# Sequence changes in a minibinder against a Kazal-like domain

The target is a Kazal-like domain-containing protein from Clupeocephala.

Target sequence: MRAALVLLCLAVLYSADAEDKSRLYRRPACGDMTVTQACPLNYSPVCGNDGTTYPNECALCVHRLETNADILIVKEGRC

Starting minibinder: QEFYLSDYGGVIIRILKAEPISETRARLEGEIDDNGRITRFTRTVKIEKLGKHTLLLFTVRIRGRNVRFAYVPDKDTLYEIKSDYKNLKIQ

A model of the two together, with the target as the first chain:
């Protein structure tokens, strides 16, 4: 197998792996929330793509509104 | 179910028992877990309504401050009340 073909296959595998993790990301269901809205205190953590563990999805939504950042959920649970 | 207070350094609240004792009153038992220091509490509270939801309102002392809460038994959810419980938007 030529070295150039092996390098191309490795690049494709890296791209596919990155896309697979991106397919697991979900957009939080923030609805029409406002920054002043109280979140429930239920501990049901989610991991943001900013590397932050949020205590629940509502808390992530408030942070998105406060910072105007498009934070996605990479998985349920802690990071 | 654990309830997390991020504003108080990661204090956890657990509601262990929430049972009506009459049409207007309920018994609430819980604990406050302050980083492994556990304090149990019991309250007899008036049953309040907000829309279709039943609320149990109580106050506990956390790190030197009186903190007000609303427990919603039918949703097993807890809210901190910073103004008026009537302003809560329950799911």
């Amino acid at each position: 197998m030529r070295a150039a073909l092996v390098l191309l296959c490795l690049a494709v595998l890296y791209s596919a792996d990155a896309e697979d993790k991106s397919r697991l990301y979900r957009r939080p269901a923030c609805g029409d929330m406002t920054v002043t809205q109280a979140c429930p205190l239920n501990y049901s953590p989610v991991c943001g793509n900013d590397g932050t563990t949020y205590p629940n999805e509502c808390a992530l939504c408030v942070h998105r509104l406060e910072t105007n950042a498009d934070i996605l959920i990479v998985k349920e649970g802690r990071c | 179910q654990e309830f997390y207070l991020s504003d108080y350094g990661g204090v956890i609240i657990r509601i262990l028992k929430a049972e009506p004792i009459s049409e207007t009153r309920a018994r609430l038992e819980g604990e406050i877990d302050d980083n492994g220091r556990i304090t149990r509490f019991t309250r007899t509270v008036k049953i309040e309504k907000l829309g279709k939801h039943t609320l149990l309102l109580f106050t506990v002392r956390i790190r030197g401050r009186n903190v007000r809460f609303a427990y919603v038994p039918d949703k097993d959810t807890l809210y901190e009340i910073k103004s008026d419980y009537k302003n809560l938007k329950i799911q």

All structures and binding outcomes described here are computational estimates, and none has been measured.

## Phenylalanine in place of Tyr4, serine in place of Thr39

Binder Tyr4, on strand 1, shares a backbone hydrogen bond with target Leu41 and rests against target Tyr43 and Pro55. Binder Thr39, on strand 4, makes no steady target contact. Together, the changes are predicted to improve binding, and this variant becomes the template, the design on which further changes are made. Phe4 keeps the bond and the Tyr43 contact but loses Pro55. The tyrosine hydroxyl seems dispensable, though neither change can be credited alone.

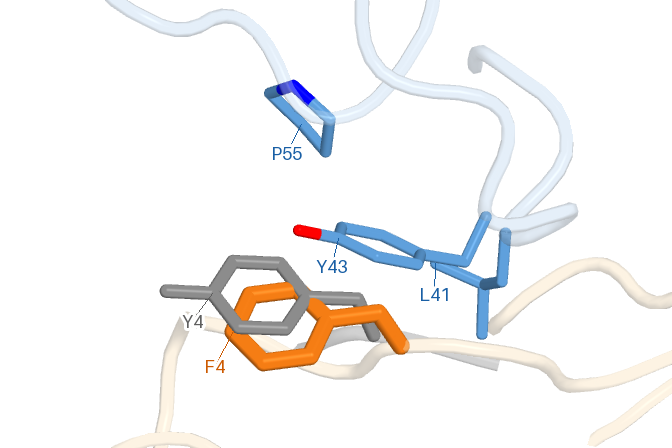
Phenylalanine (orange) in place of binder Tyr4 (gray), with target Leu41, Tyr43 and Pro55 (blue). Each close-up shows one of several predicted models, with close polar atoms joined by dashes; the text counts only contacts that most of the models share.

## Valine in place of Leu5

Binder Leu5, on strand 1, lies against target Leu41. With valine, predicted affinity is far lower, and the template stands. The shorter side chain only grazes Leu41, suggesting that hydrophobic character needs sufficient reach here.

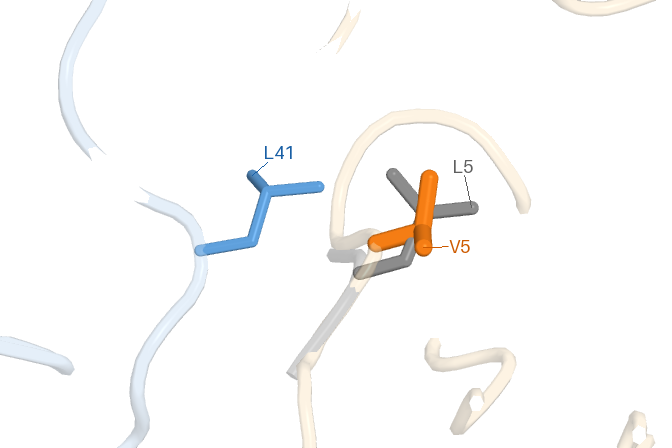
Valine in place of binder Leu5, beside target Leu41.

## Lysine in place of Glu2, arginine in place of Leu5

Binder Glu2, in a loop, bonds backbone to backbone with target Tyr43, while Leu5 meets target Leu41. The variant comes out behind in the prediction and is set aside. Lys2 has no steady contact, and the binder's Gln1, Phe3 and Phe4 lose or change contacts. Arg5 gains a backbone bond with Leu41 and touches Tyr43, but sits near target Arg78. Both the rearrangement and repulsion between positive charges may contribute.

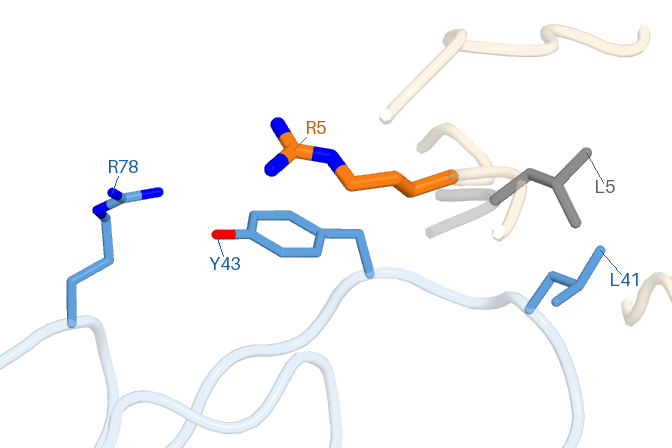
Arginine in place of binder Leu5, with target Leu41, Tyr43 and Arg78.

## Alanine in place of Leu5, glutamine in place of Glu80

Binder Leu5 presses against target Leu41, which binder Glu80, on strand 7, only brushes. The pair is predicted to diminish binding greatly and is not kept. Gln80 remains marginal, whereas Ala5 loses steady contact, making lost hydrophobic packing the likelier cause.

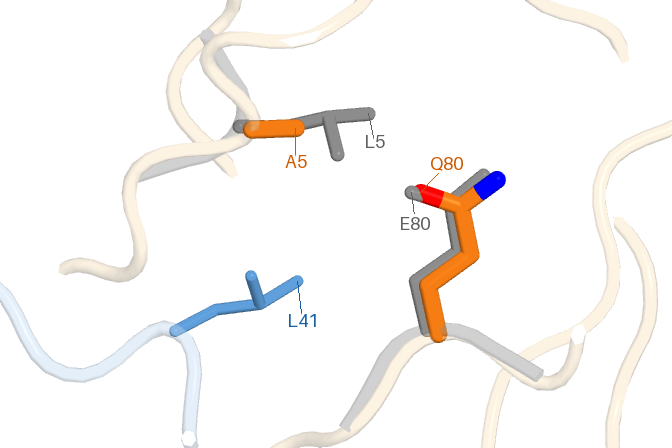
Alanine in place of binder Leu5 and glutamine in place of Glu80, near target Leu41.

## Leucine in place of Ile32

Binder Ile32, on strand 3, has no lasting contact with the target. Leucine makes the design less likely to bind, by the model, so isoleucine stays. Leu32 gains no contact, and the interface does not explain the result.

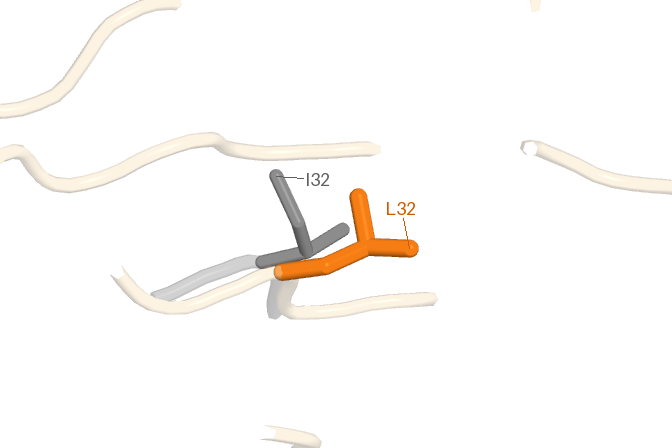
Leucine in place of binder Ile32, with no target residue close enough to show.

## Histidine in place of Asp76

Binder Asp76, on strand 7, hydrogen-bonds through its backbone to target Asn42. Histidine is predicted to impair binding severely and is dropped. That bond survives, but binder Gln1 leaves Asn42 and binder Glu2 loses its backbone bond with target Tyr43. Added bulk or lost negative charge may unsettle the binder's N-terminus.

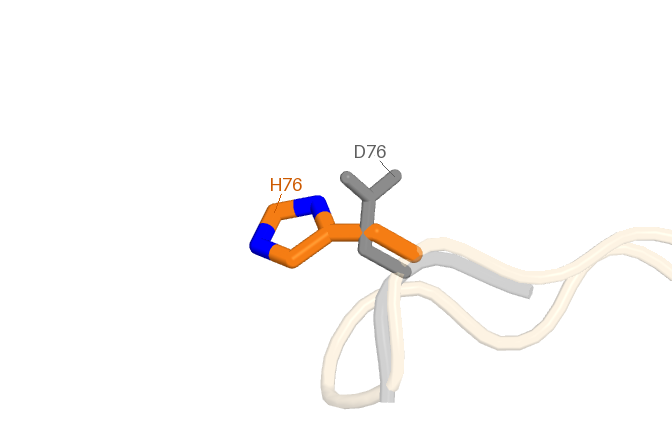
Histidine in place of binder Asp76, with no target residue drawn.

## Lysine in place of Glu2, isoleucine in place of Leu78

Binder Glu2 bonds with the backbone of target Tyr43. Binder Leu78, on strand 7, nestles against target Leu41 and bonds through its backbone to both Leu41 and target Asn42. This variant falls far behind in the prediction, leaving the template unchanged. The model cannot place it reliably on the target. Isoleucine's branching near the backbone might disturb the fit, but Lys2 could also be responsible.

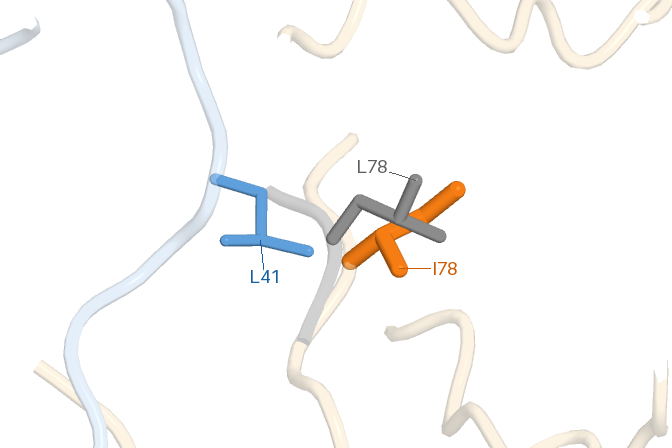
Isoleucine in place of binder Leu78, beside target Leu41.

## Alanine in place of Thr77

Binder Thr77, on strand 7, leans against target Asn42. Alanine is predicted to boost binding and enters the template. Ala77 makes only glancing contact with target Pro40 and Asn42. A smaller side chain may let the target loop settle more comfortably against the flanking backbone.

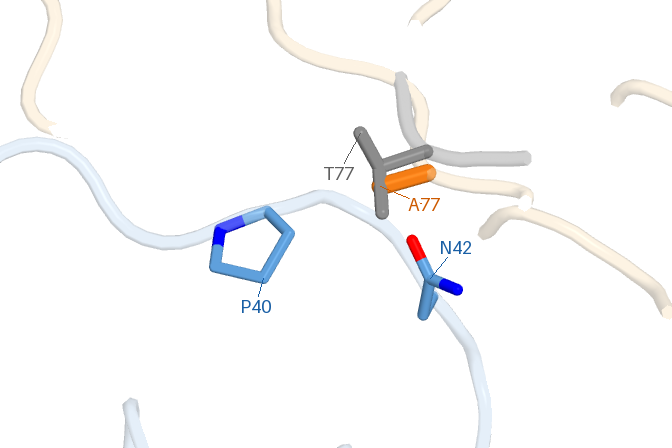
Alanine in place of binder Thr77, with target Pro40 and Asn42.

## Methionine in place of Phe3, valine in place of Leu5

On binder strand 1, Phe3 contacts target Leu41 and Asn42, and Leu5 contacts Leu41. Predicted affinity is lower, and neither change is retained. Met3 keeps both partners, but Val5 scarcely reaches Leu41, and binder Gln1 loses a hydrogen bond to Asn42. Given its earlier showing alone, valine is a plausible cause; methionine's effect is unresolved.

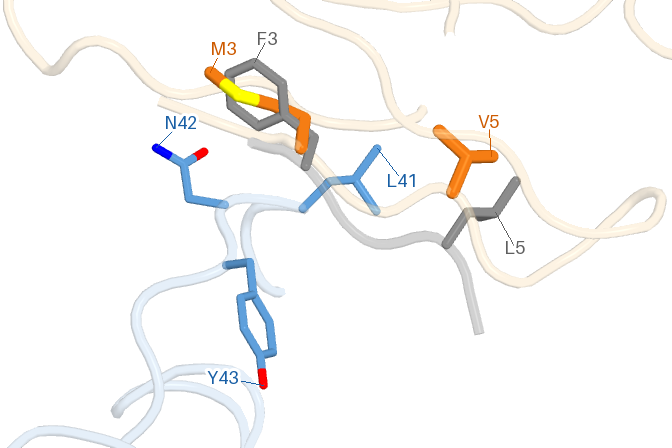
Methionine in place of binder Phe3 and valine in place of Leu5, with target Leu41, Asn42 and Tyr43.

## Methionine in place of Glu80

Binder Glu80 sits at the fringe of target Leu41. Methionine is predicted to diminish binding, so the template keeps glutamate. Met80 is just as peripheral, apparently adding no useful hydrophobic packing, and the contacts leave the decline unexplained.

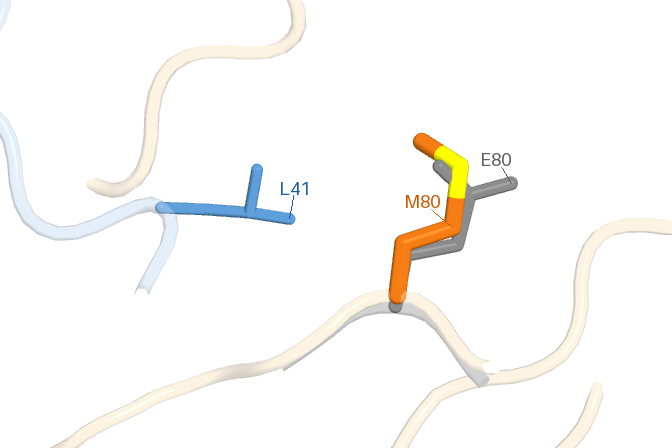
Methionine in place of binder Glu80, near target Leu41.

## Alanine in place of Arg43

Binder Arg43, on strand 4, has no consistent target partner. By the model, the alanine variant is far less likely to bind, and it is discarded. No dependable binding arrangement emerges. Arginine may support the binder's own fold, though the target contacts offer no explanation.

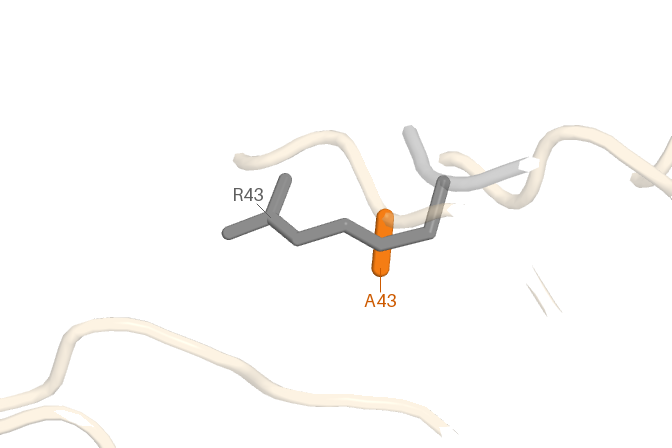
Alanine in place of binder Arg43, overlaid on the template's pose, with no target residue close enough to show.

## Histidine in place of Phe4

Binder Phe4 holds a backbone bond with target Leu41 and lies against target Tyr43. With histidine, predicted affinity is higher, and this variant becomes the template. His4 preserves both interactions, so the contacts alone do not explain the gain. A smaller, more polar ring may suit the space beside Tyr43.

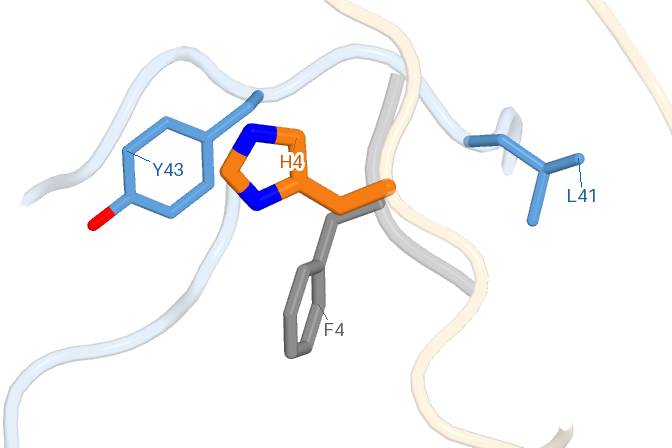
Histidine in place of binder Phe4, with target Leu41 and Tyr43.

## Asparagine in place of His4

Binder His4 touches target Tyr43 and bonds with the backbone of target Leu41. Asparagine comes out behind in the prediction, and histidine remains. Asn4 retains both interactions, yet being small and polar seems insufficient. The four residues seen here are consistent with a preference for a compact aromatic ring.

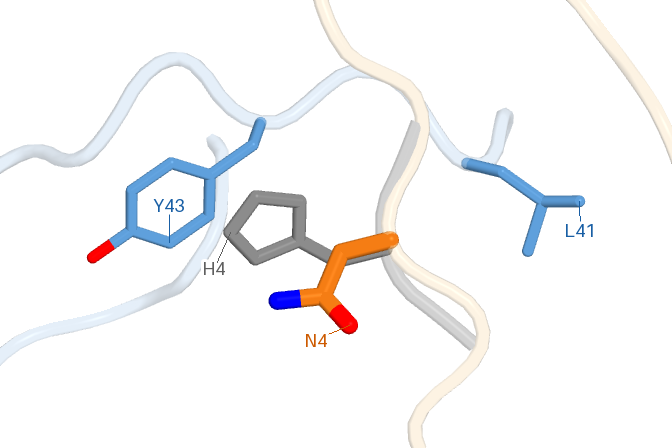
Asparagine in place of binder His4, with target Leu41 and Tyr43.

## Lysine in place of Tyr79, proline in place of Glu80

On binder strand 7, Tyr79 covers target Cys39 and Pro40, while Glu80 skims target Leu41. The changes are predicted to impair binding greatly and are not adopted. The binder's placement becomes uncertain. Lysine removes a flat packing surface, and proline may distort the strand; their effects cannot be separated.

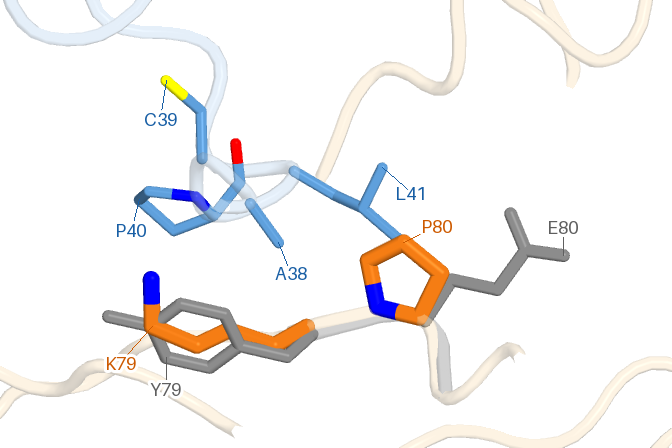
Lysine in place of binder Tyr79 and proline in place of Glu80, overlaid on the template's pose, with target Ala38, Cys39, Pro40 and Leu41.

## Leucine in place of Tyr79, alanine in place of Lys89

Binder Tyr79 rests against target Cys39 and Pro40, and Lys89, in a binder loop, meets target Gln37. Predicted affinity is far lower, so the template is retained. The model finds no convincing complex, possibly because both changes remove packing along the same stretch of target loop.

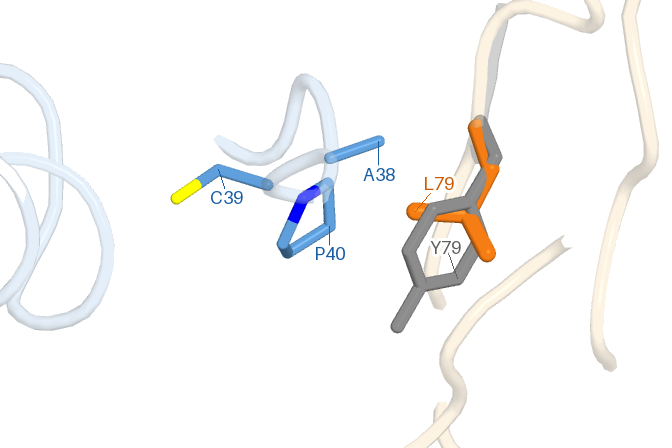
Leucine in place of binder Tyr79, from the double variant overlaid on the template's pose, with target Ala38, Cys39 and Pro40.

## Leucine in place of Tyr79

Here binder Tyr79, the partner of target Cys39 and Pro40, changes alone. The variant comes out far behind in the prediction and is not kept. It too lacks a reliable placement, so this change suffices even with Lys89 present. Leucine probably cannot reproduce the broad aromatic face that tyrosine offers the target's proline.

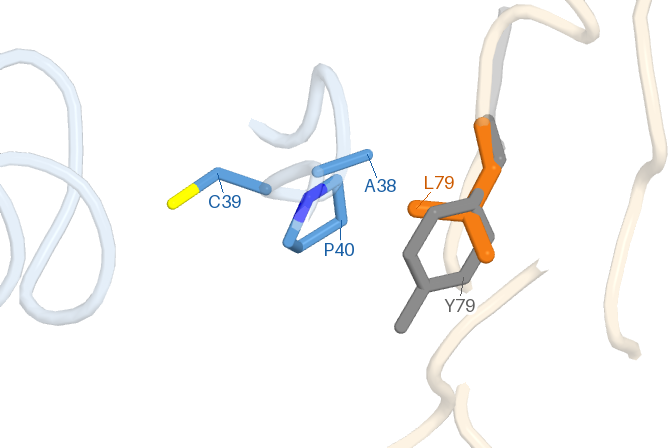
Leucine in place of binder Tyr79, overlaid on the template's pose, with target Ala38, Cys39 and Pro40.

## The final design and the target's preferences

The best design carries histidine in place of Tyr4, serine in place of Thr39 and alanine in place of Thr77. It comes out far ahead of the starting design in the prediction, with a confidently modelled interface.

Final minibinder: QEFHLSDYGGVIIRILKAEPISETRARLEGEIDDNGRISRFTRTVKIEKLGKHTLLLFTVRIRGRNVRFAYVPDKDALYEIKSDYKNLKIQ

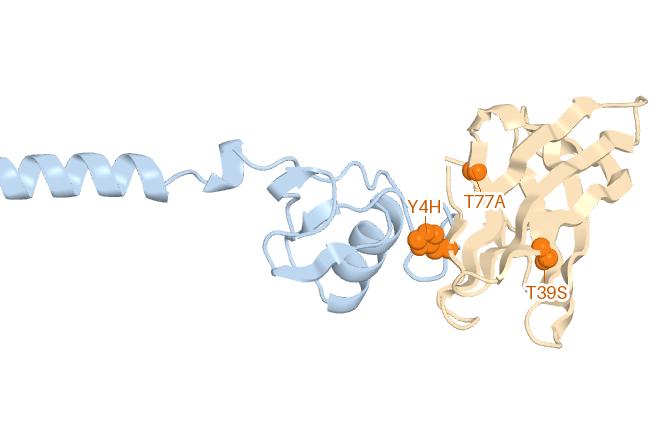
The final complex, with the target pale blue, the binder pale orange and side chains that differ from the start as orange spheres.

The predictions favor a binder that holds the target loop from Gln37 to Tyr43 using strands 1 and 7. Target Leu41 is central: it forms backbone hydrogen bonds with binder His4 and Leu78 and is surrounded by the binder's hydrophobic Phe3, Leu5, Phe69 and Leu78. Binder Gln1, Glu2 and Asp76 add hydrogen bonds along target Asn42 and Tyr43, while binder Lys89 reaches target Gln37.

Among the binder side chains tried, the model prefers a compact polar ring at position 4, leucine's reach at 5, a small residue at 77 and tyrosine's aromatic face at 79. It disfavors shortening Leu5 and the replacements tried at Asp76 and Glu80, as well as those at Ile32 and Arg43, despite their lack of steady target contact. Lysine at 2, methionine at 3, arginine at 5, isoleucine at 78 and proline at 80 warrant caution, although each appears only alongside another change.